Designing a minibinder for serine--tRNA ligase

The target is serine--tRNA ligase from a Planctomycetota bacterium, possibly just one domain of it.

Target sequence: MALDRALLERQLGLAKTRLDKMSSSLNTGDAKGKDQEKLLRRDPIWRQARAEVRKITNRLNRCADKEALQAEVVARKAAKETAAAE

Starting binder sequence: PDEDEYDFELKIYSDKLRDNAEDIMDEIIDEFKDDDLDDDIDYAMDEIEDIADEGYDYISDVESPEIRKELMKVLMEIMSNAYSKIIEILNQ

Folding the sequences together gives this model.
């Protein structure tokens, strides 16, 4: 069964929303600049949310890569046909 | 023969594995600008595990068992390079 791009795009939107909410929660003015970023990157729940965004992004990239591979096969077929005509 | 299509598919997927690992490694390296070395190492080891997990997830949906096997080899090399990079930083 092939990956469903529309489903993955919806899941990505939800995952990004969760990450944004988590980031805002931890950004209530307790730390500044680099210290704030360090706290986010060390929080296990934040890290899980960001890893989920990355995983879904990579799955979408695989959909795009599959399409690129299919296009390359079509292009090579066309080039072979042209070469044979000569 | 059809080895060109095999090579092209392998290259595309390998490049994506490397890109994800590079993004994660950039974040790790950025954290080593701090004086808290033990915390930086703990973070780096956790993030390197993410490289493996996310790489495996990407590979698992590839339909060709031959391509999956080669991609696992690429991922293992990426993991080796990631650990070597951390050692390099620690020797600074």
């Amino acid at each position: 069964m092939a990956l469903d791009r529309a489903l993955l795009e919806r899941q990505l939107g939800l995952a990004k929303t969760r990450l944004d909410k988590m980031s805002s929660s931890l950004n209530t003015g307790d730390a500044k600049g680099k210290d704030q970023e360090k706290l986010l990157r060390r929080d296990p729940i934040w890290r899980q949310a960001r890893a989920e965004v990355r995983k879904i992004t990579n799955r979408l990239n695989r959909c795009a890569d599959k399409e690129a591979l299919q296009a390359e096969v079509v292009a090579r077929k066309a080039a072979k046909e042209t070469a044979a005509a000569e | 023969p059809d080895e060109d299509e095999y090579d092209f598919e392998l290259k595309i997927y390998s490049d994506k594995l490397r890109d994800n690992a590079e993004d994660i490694m950039d974040e790790i390296i950025d954290e080593f600008k701090d004086d808290d070395l033990d915390d930086d190492i703990d973070y780096a080891m956790d993030e390197i595990e993410d490289i493996a997990d996310e790489g495996y997830d990407y590979i698992s949906d590839v339909e060709s068992p031959e391509i999956r096997k080669e991609l696992m080899k690429v991922l293992m090399e990426i993991m080796s390079n990631a650990y070597s990079k951390i050692i390099e930083i620690l020797n600074q």

All structures and effects on binding described here are computed predictions, not measurements.

Should I expect the binder mutations Glu31 to Asp and Glu54 to Lys to boost binding? No, expect little change. In helix 1, the shorter Asp31 keeps a salt bridge to the target's Arg41 and trades Arg42 for Lys34. In helix 2, Lys54 gives up glutamate's contacts with the target's Arg54 and Lys55 and rests against its Asn58 as the pose shifts. The starting binder remains the reference, on which each new design is built and judged.

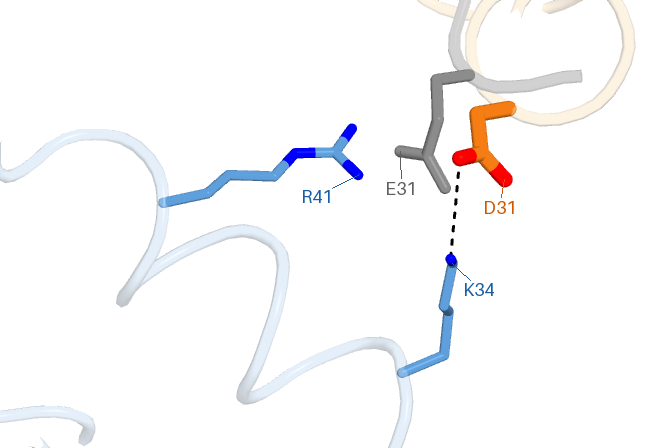
Glu31 to Asp near the target's Lys34 and Arg41, with the old binder laid onto the new pose, the old side chain gray, the new one orange and target residues blue. Throughout, dashed lines are the polar contacts of just the one model drawn; the text goes by what most predictions agree on, which may be fewer bonds.

What do Tyr43 to Met and Val62 to Leu mean for binding? It is predicted to be essentially unaltered, so neither is kept. Methionine in helix 2 lies against the target's Arg41 and Arg42 just as tyrosine did, suggesting that a ring is not required there. The binder's loop residue Leu62 newly reaches the target's Arg62, without an overall benefit.

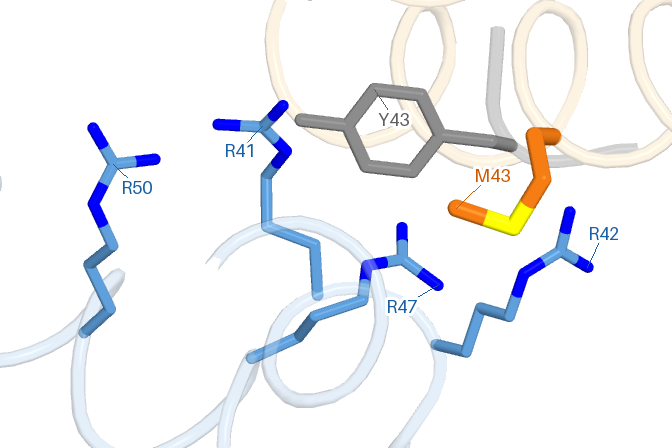
Tyr43 to Met, with the target's Arg41, Arg42, Arg47 and Arg50.

Could you tell me whether Asp36 to Ser and Tyr43 to Phe improve affinity? No, predicted affinity is steady, and the reference stands. The binder's loop residue Asp36 only grazed the target's Lys38, so serine has little to lose. Phe43 still lies on the target's Arg41 and exchanges Arg42 for Arg47. The tyrosine hydroxyl appears dispensable.

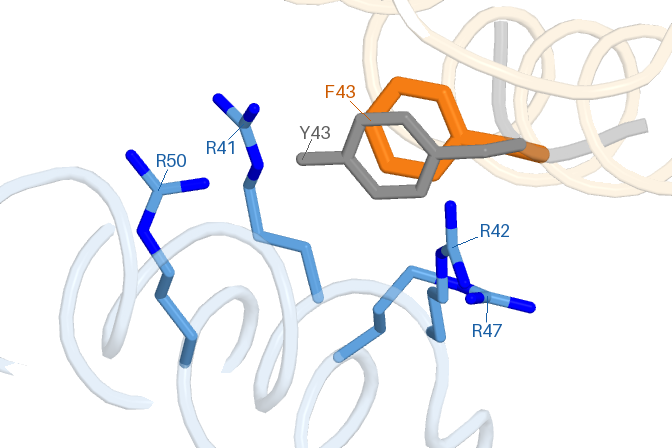
Tyr43 to Phe, with the target's Arg41, Arg42, Arg47 and Arg50.

How do Tyr13 to Leu and Asp39 to Phe alter the interaction? They leave it much the same in the model and are set aside. In helix 1, Tyr13 only brushed the target's Asp65, Lys66 and Leu69, and leucine makes no lasting contact. In helix 2, Phe39 forfeits aspartate's salt bridges to the target's Lys38 and Arg42. Other binder acids nearby may make these expendable.

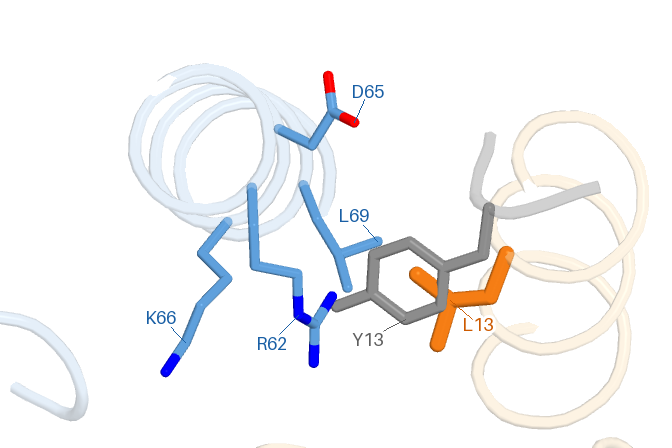
Tyr13 to Leu, with the target's Arg62, Asp65, Lys66 and Leu69.

Does the binder bind better with Asp4 to Asn and Asp61 to Pro? No, it is predicted to bind about the same, and neither carries forward. Early in helix 1, Asn4 leans on the target's Arg76, replacing a backbone hydrogen bond. At the end of helix 2, Pro61 touches the target's Arg62 as aspartate did. Proline disrupts helices, but may be tolerated so near the loop.

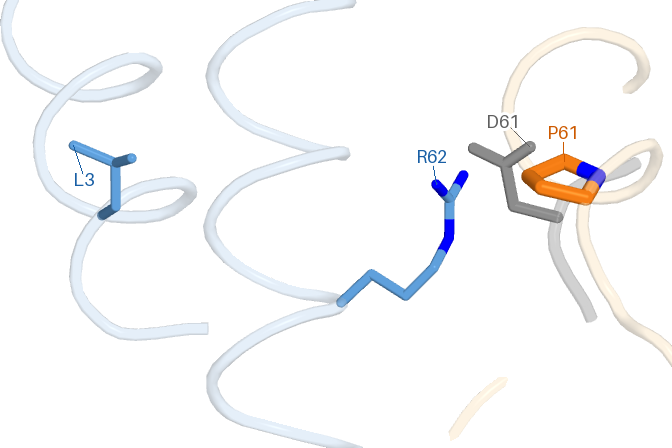
Asp61 to Pro, with the target's Leu3 and Arg62.

Should I expect Tyr58 to Arg and Asp61 to Arg to strengthen binding? No, expect a decline, so the reference is unchanged. Both original helix 2 residues lay against the target's Arg62, and Tyr58 also hydrogen-bonded to its Asp65. The new design has no reliable placement, so its contacts cannot be read. Repulsion between the added arginines and this positively charged patch is a plausible cause.

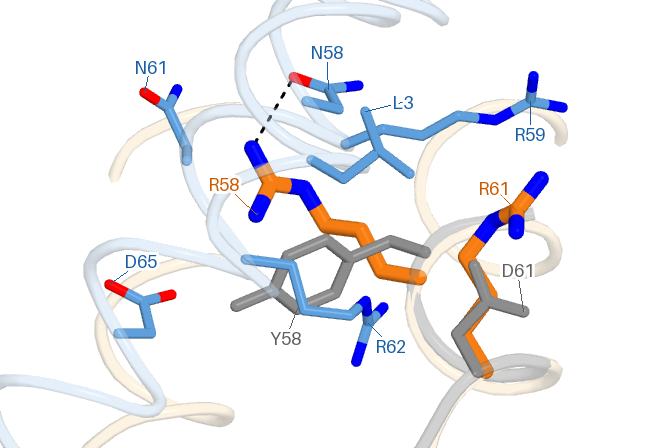
Asp61 to Arg and Tyr58 to Arg, with the target's Asn58, Arg59, Arg62 and Asp65.

What is the consequence of Asp2 to Ser and Glu54 to Asn? Predicted binding is greatly enhanced, and this design becomes the reference. Binder position 2 makes no stable contact before or after. Asn54 gives up glutamate's salt bridge to the target's Arg54 and settles against its Asn58, with a hydrogen bond involving the backbone. The binder's Tyr13 now packs against and hydrogen-bonds to the target's Arg62, while Tyr58 adds packing on the target's Asp65.

A short, neutral amide may let the helices seat more closely. The design with Lys54 also reached the target's Asn58, but without that hydrogen bond or any gain. Position 54 is the likelier source, though the mutations are not tested apart.

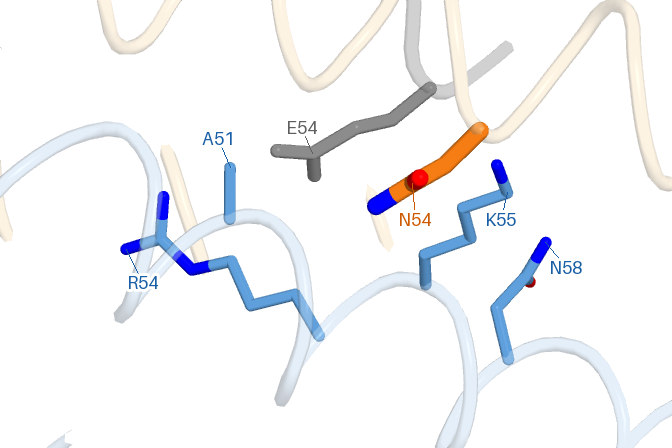
Glu54 to Asn, with the target's Ala51, Arg54, Lys55 and Asn58.

Would you tell me whether Phe8 to Ile and Glu47 to Asp raise affinity? Yes, predicted affinity improves, and both join the reference. In helix 1, Ile8 covers the same target residues as phenylalanine: Leu69, Glu72 and Arg76. In helix 2, Asp47 keeps the salt bridges to the target's Arg50 and Arg54 and adds Arg47, which the binder's Asp42 releases. The binder's Ile24 also comes to rest on the target's Arg54. Smaller side chains of similar chemistry may fit more snugly, but either mutation could be responsible.

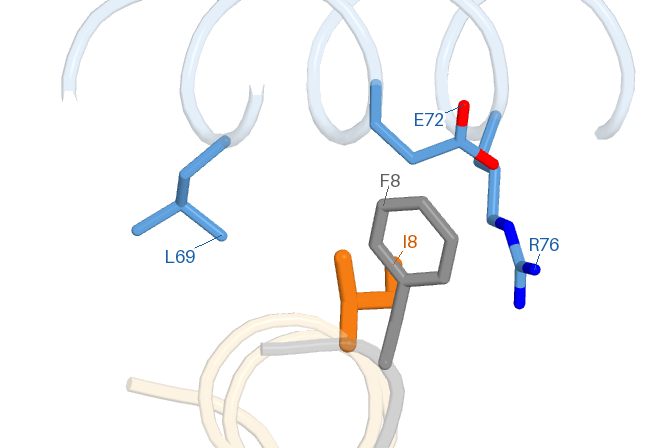
Phe8 to Ile, with the target's Leu69, Glu72 and Arg76.

How do Lys11 to Arg and Lys16 to Ser affect the interaction? It is enhanced in the model, and both helix 1 mutations enter the reference. Lys11 had no persistent partner, whereas Arg11 forms a salt bridge with the target's Glu72. Ser16 replaces lysine's packing on the target's Asn61 and Asp65 with a hydrogen bond to Asp65. The binder's Asn54 also gains a hydrogen bond to the backbone of the target's Arg54. Both new side chains suit this acidic stretch, though their individual contributions are unknown.

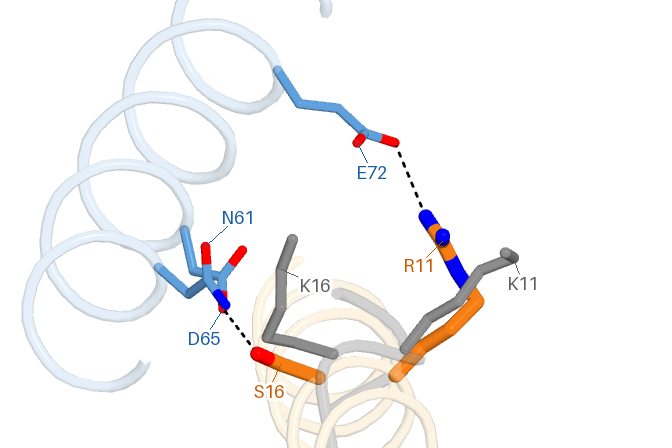
Lys16 to Ser and Lys11 to Arg, with the target's Asn61, Asp65 and Glu72.

Is binding better with Ala21 to His and Asp50 to Asn? No, it is predicted to be about the same, and the reference holds. Binder position 21, in helix 1, stays clear of the target. In helix 2, Asn50 turns aspartate's salt bridge with the target's Arg54 into a hydrogen bond, so a neutral polar partner seems adequate.

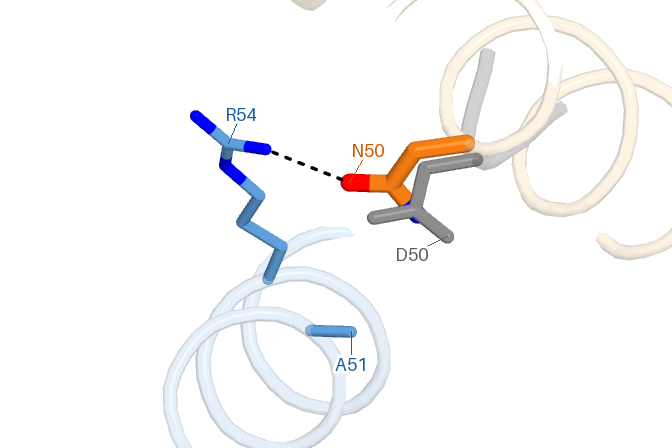
Asp50 to Asn, with the target's Ala51 and Arg54.

Should I expect a boost from Ala21 to His with Asp57 to Glu? No, expect no real change, and neither is retained. His21 again finds no partner. In helix 2, Glu57 preserves the salt bridge to the target's Arg59 and adds packing against it. As in the previous design, the binder's Asn20 hydrogen-bonds to the target's Asn61, but extra contacts need not bring a gain.

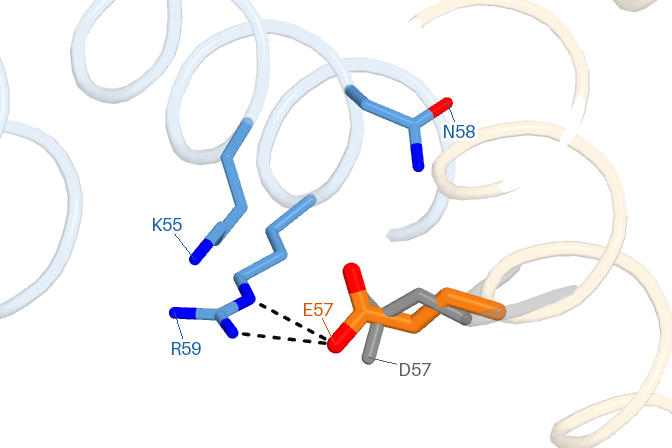
Asp57 to Glu, with the target's Lys55, Asn58 and Arg59.

What follows for binding from Asp57 to Asn and Tyr58 to Leu? Predicted binding is reduced, and the pair is dropped. Asn57 loses the salt bridge to the target's Arg59. Leu58 only skims the target's Arg62 and Asp65, where tyrosine packed against both and hydrogen-bonded to Asp65. Leucine has neither the broad ring nor the hydroxyl, which may explain the decline, although the lost charge could contribute.

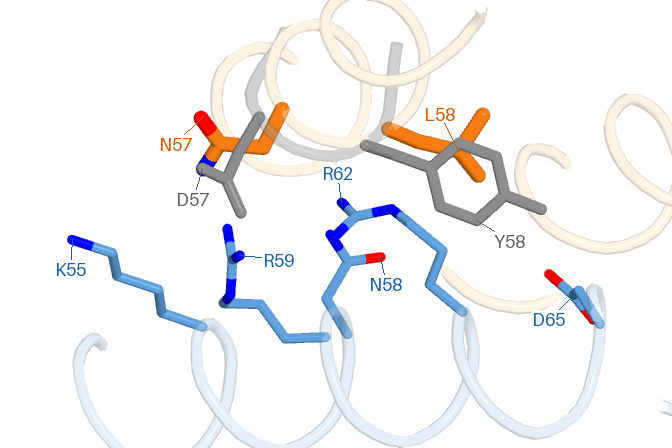
Tyr58 to Leu and Asp57 to Asn, with the target's Asn58, Arg59, Arg62 and Asp65.

Could you say whether Ile8 to Asn and Tyr58 to Asn improve affinity? No, predicted affinity drops sharply, and the reference stays. Asn8 hydrogen-bonds to the target's Glu72 but abandons the nonpolar contact with Leu69. The binder's new Asn58 hydrogen-bonds to the target's Asn58 and still touches its Arg62, yet loses Asp65. The binder's Tyr13 also loses its hydrogen bond to the target's Arg62. Small polar groups seem unable to replace the packing lost across these two sites.

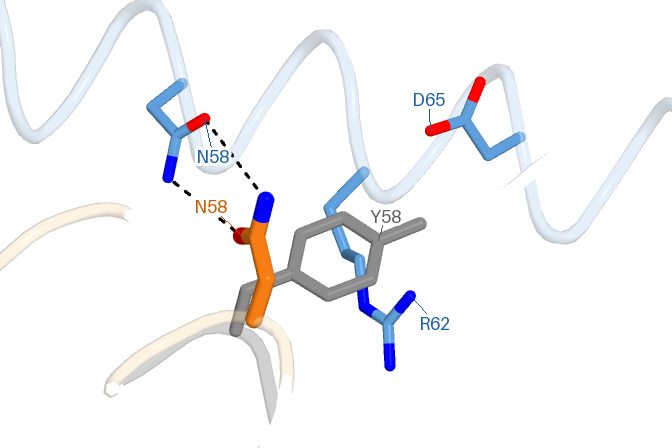
Tyr58 to Asn, with the target's Asn58, Arg62 and Asp65.

What do Ser16 to Gln and Tyr43 to Phe do to the interaction? They leave it practically unaltered in the prediction and are not adopted. Gln16 swaps serine's hydrogen bond for packing on the target's Asn61 and Asp65, so that bond seems replaceable. Phe43 reproduces tyrosine's contacts with the target's Arg42 and Arg47, including a backbone hydrogen bond that needs no hydroxyl.

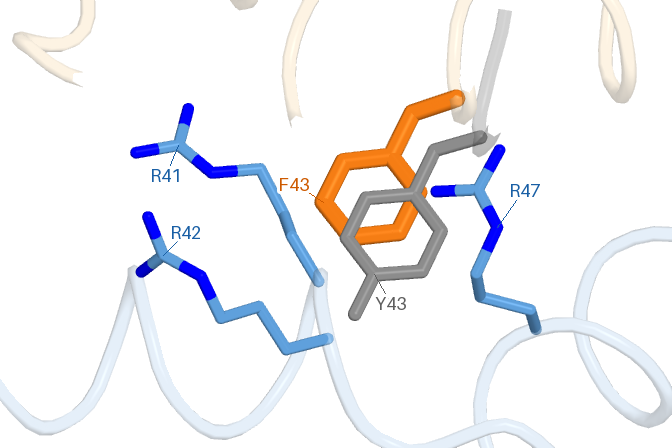
Tyr43 to Phe, with the target's Arg41, Arg42 and Arg47.

Does the binder hold the target better with Ile8 to Val and Glu27 to Pro? No, the prediction is about the same, so the reference is kept. Val8 maintains packing on the target's Leu69 and Glu72 and touches Arg76. Pro27 removes salt bridges to the target's Arg50 and Arg54 and places a proline within helix 1. The contacts do not explain why this costs so little.

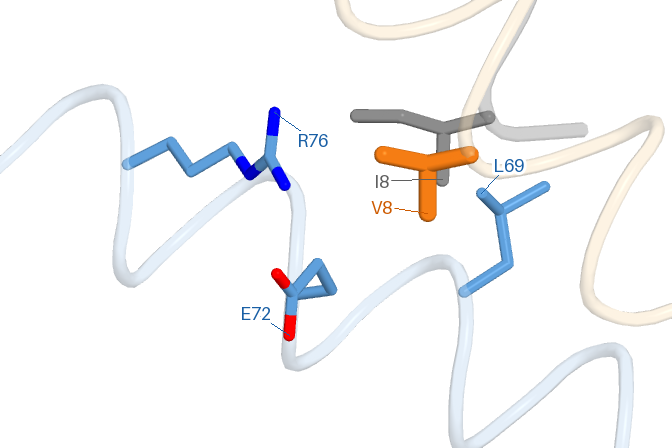
Ile8 to Val, with the target's Leu69, Glu72 and Arg76.

Should I expect Glu5 to Leu and Asp57 to Glu to boost binding? No, expect it to stay level, with neither carried forward. In helix 1, Leu5 keeps glutamate's contact with the target's Val73 and extends to Arg76, while Glu57 again pairs with the target's Arg59. However, the binder's Ile8 slips off the target's Leu69 and Tyr13 loses packing on the target's Arg62, perhaps cancelling any benefit.

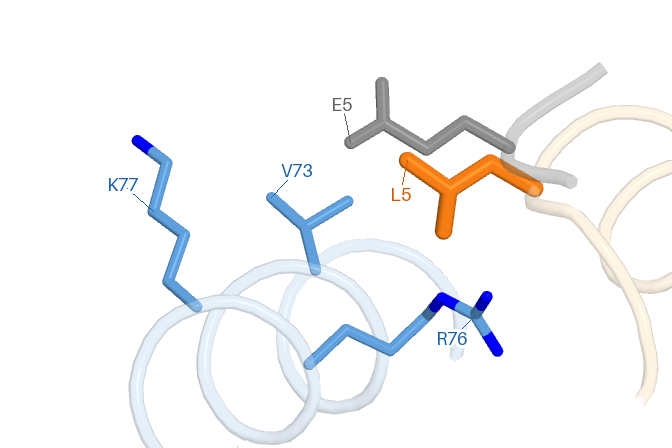
Glu5 to Leu, with the target's Val73, Arg76 and Lys77.

What is the effect of Glu5 to Leu with Asp57 to Trp? Predicted binding is essentially unaltered, and the reference continues. Leu5 behaves as before. Trp57 replaces the salt bridge with broad packing on the target's Leu3, Arg59 and Arg62. Since this design and the previous one differ only here, an aromatic ring appears to serve as well as an acid. That also points toward Tyr58 in the earlier decline with Asn57 and Leu58.

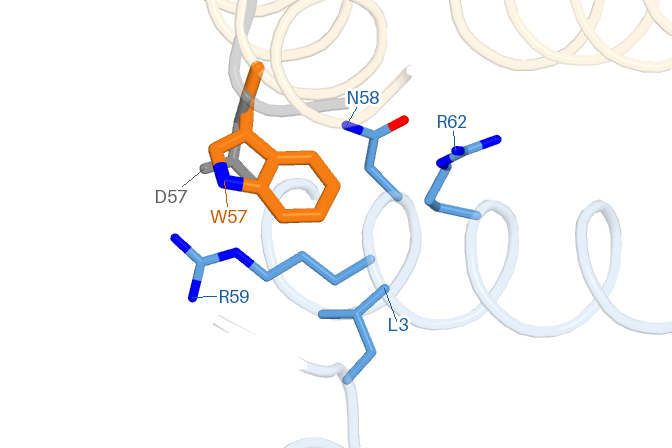
Asp57 to Trp, with the target's Leu3, Asn58, Arg59 and Arg62.

Would you tell me whether Ile8 to Val and Val62 to Ile help affinity? No, predicted affinity is steady, and neither is kept. Val8 again covers the target's Leu69, Glu72 and Arg76, so a smaller nonpolar residue seems sufficient. In the binder's loop, Ile62 only grazes the target's Arg62, as valine did.

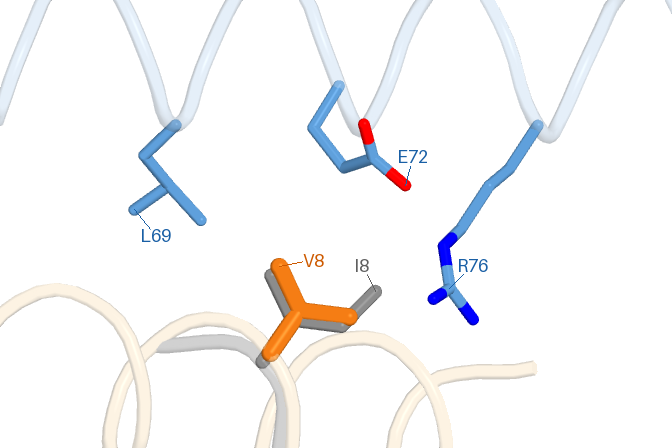
Ile8 to Val, with the target's Leu69, Glu72 and Arg76.

How do Arg11 to His and Glu31 to Asp change the interaction? They leave it about the same in the model, and the reference is unchanged. His11 loses the salt bridge to the target's Glu72, which therefore seems nonessential. Asp31 holds the target's Arg41 but no longer reaches Arg47 or Arg50. New bridges from the binder's Asp34 and Asp39 to the target's Arg41 and Arg42, respectively, may compensate.

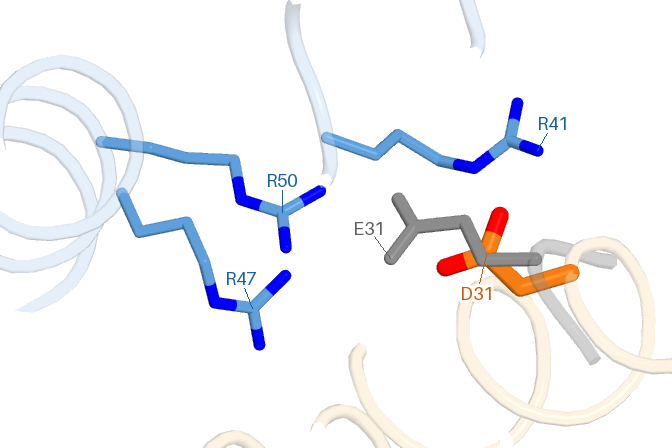
Glu31 to Asp, with the target's Arg41, Arg47 and Arg50.

The best design carries Asp2 to Ser, Phe8 to Ile, Lys11 to Arg, Lys16 to Ser, Glu47 to Asp and Glu54 to Asn. It is predicted to bind far better than the starting binder, with a confidently modelled interface.

Final binder sequence: PSEDEYDIELRIYSDSLRDNAEDIMDEIIDEFKDDDLDDDIDYAMDDIEDIADNGYDYISDVESPEIRKELMKVLMEIMSNAYSKIIEILNQ

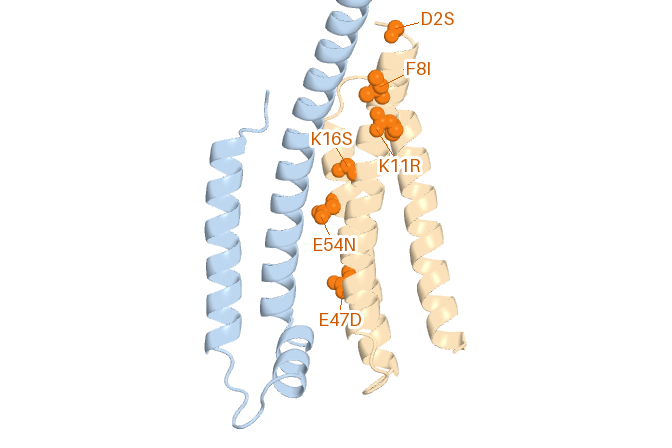
The final complex, with the target pale blue, the binder pale orange and side chains that differ from the start as orange spheres.

What does this target want from a binder? The predictions favor Tyr58 and Tyr13 against the target's Arg62 and Asp65, beside a short, neutral Asn54 that hydrogen-bonds with the target's Asn58 and the backbone of its Arg54. Along helix 1, they favor isoleucine or valine at position 8 over the target's Leu69, with Arg11 and Ser16 as useful but replaceable partners for the target's Glu72 and Asp65.

They also favor an acidic face, including binder Glu27, Glu31, Asp47 and Asp50, opposite the target's Arg41, Arg47, Arg50 and Arg54, although individual salt bridges are often expendable. Binder position 43 accepts tyrosine, phenylalanine or methionine, and position 57 accepts an acid or tryptophan.

The predictions argue against arginines at binder positions 58 and 61 together, and against small polar residues at 8 and 58 together. Above all, they favor keeping Tyr58: every design that replaces it fares worse, though each also carries another mutation.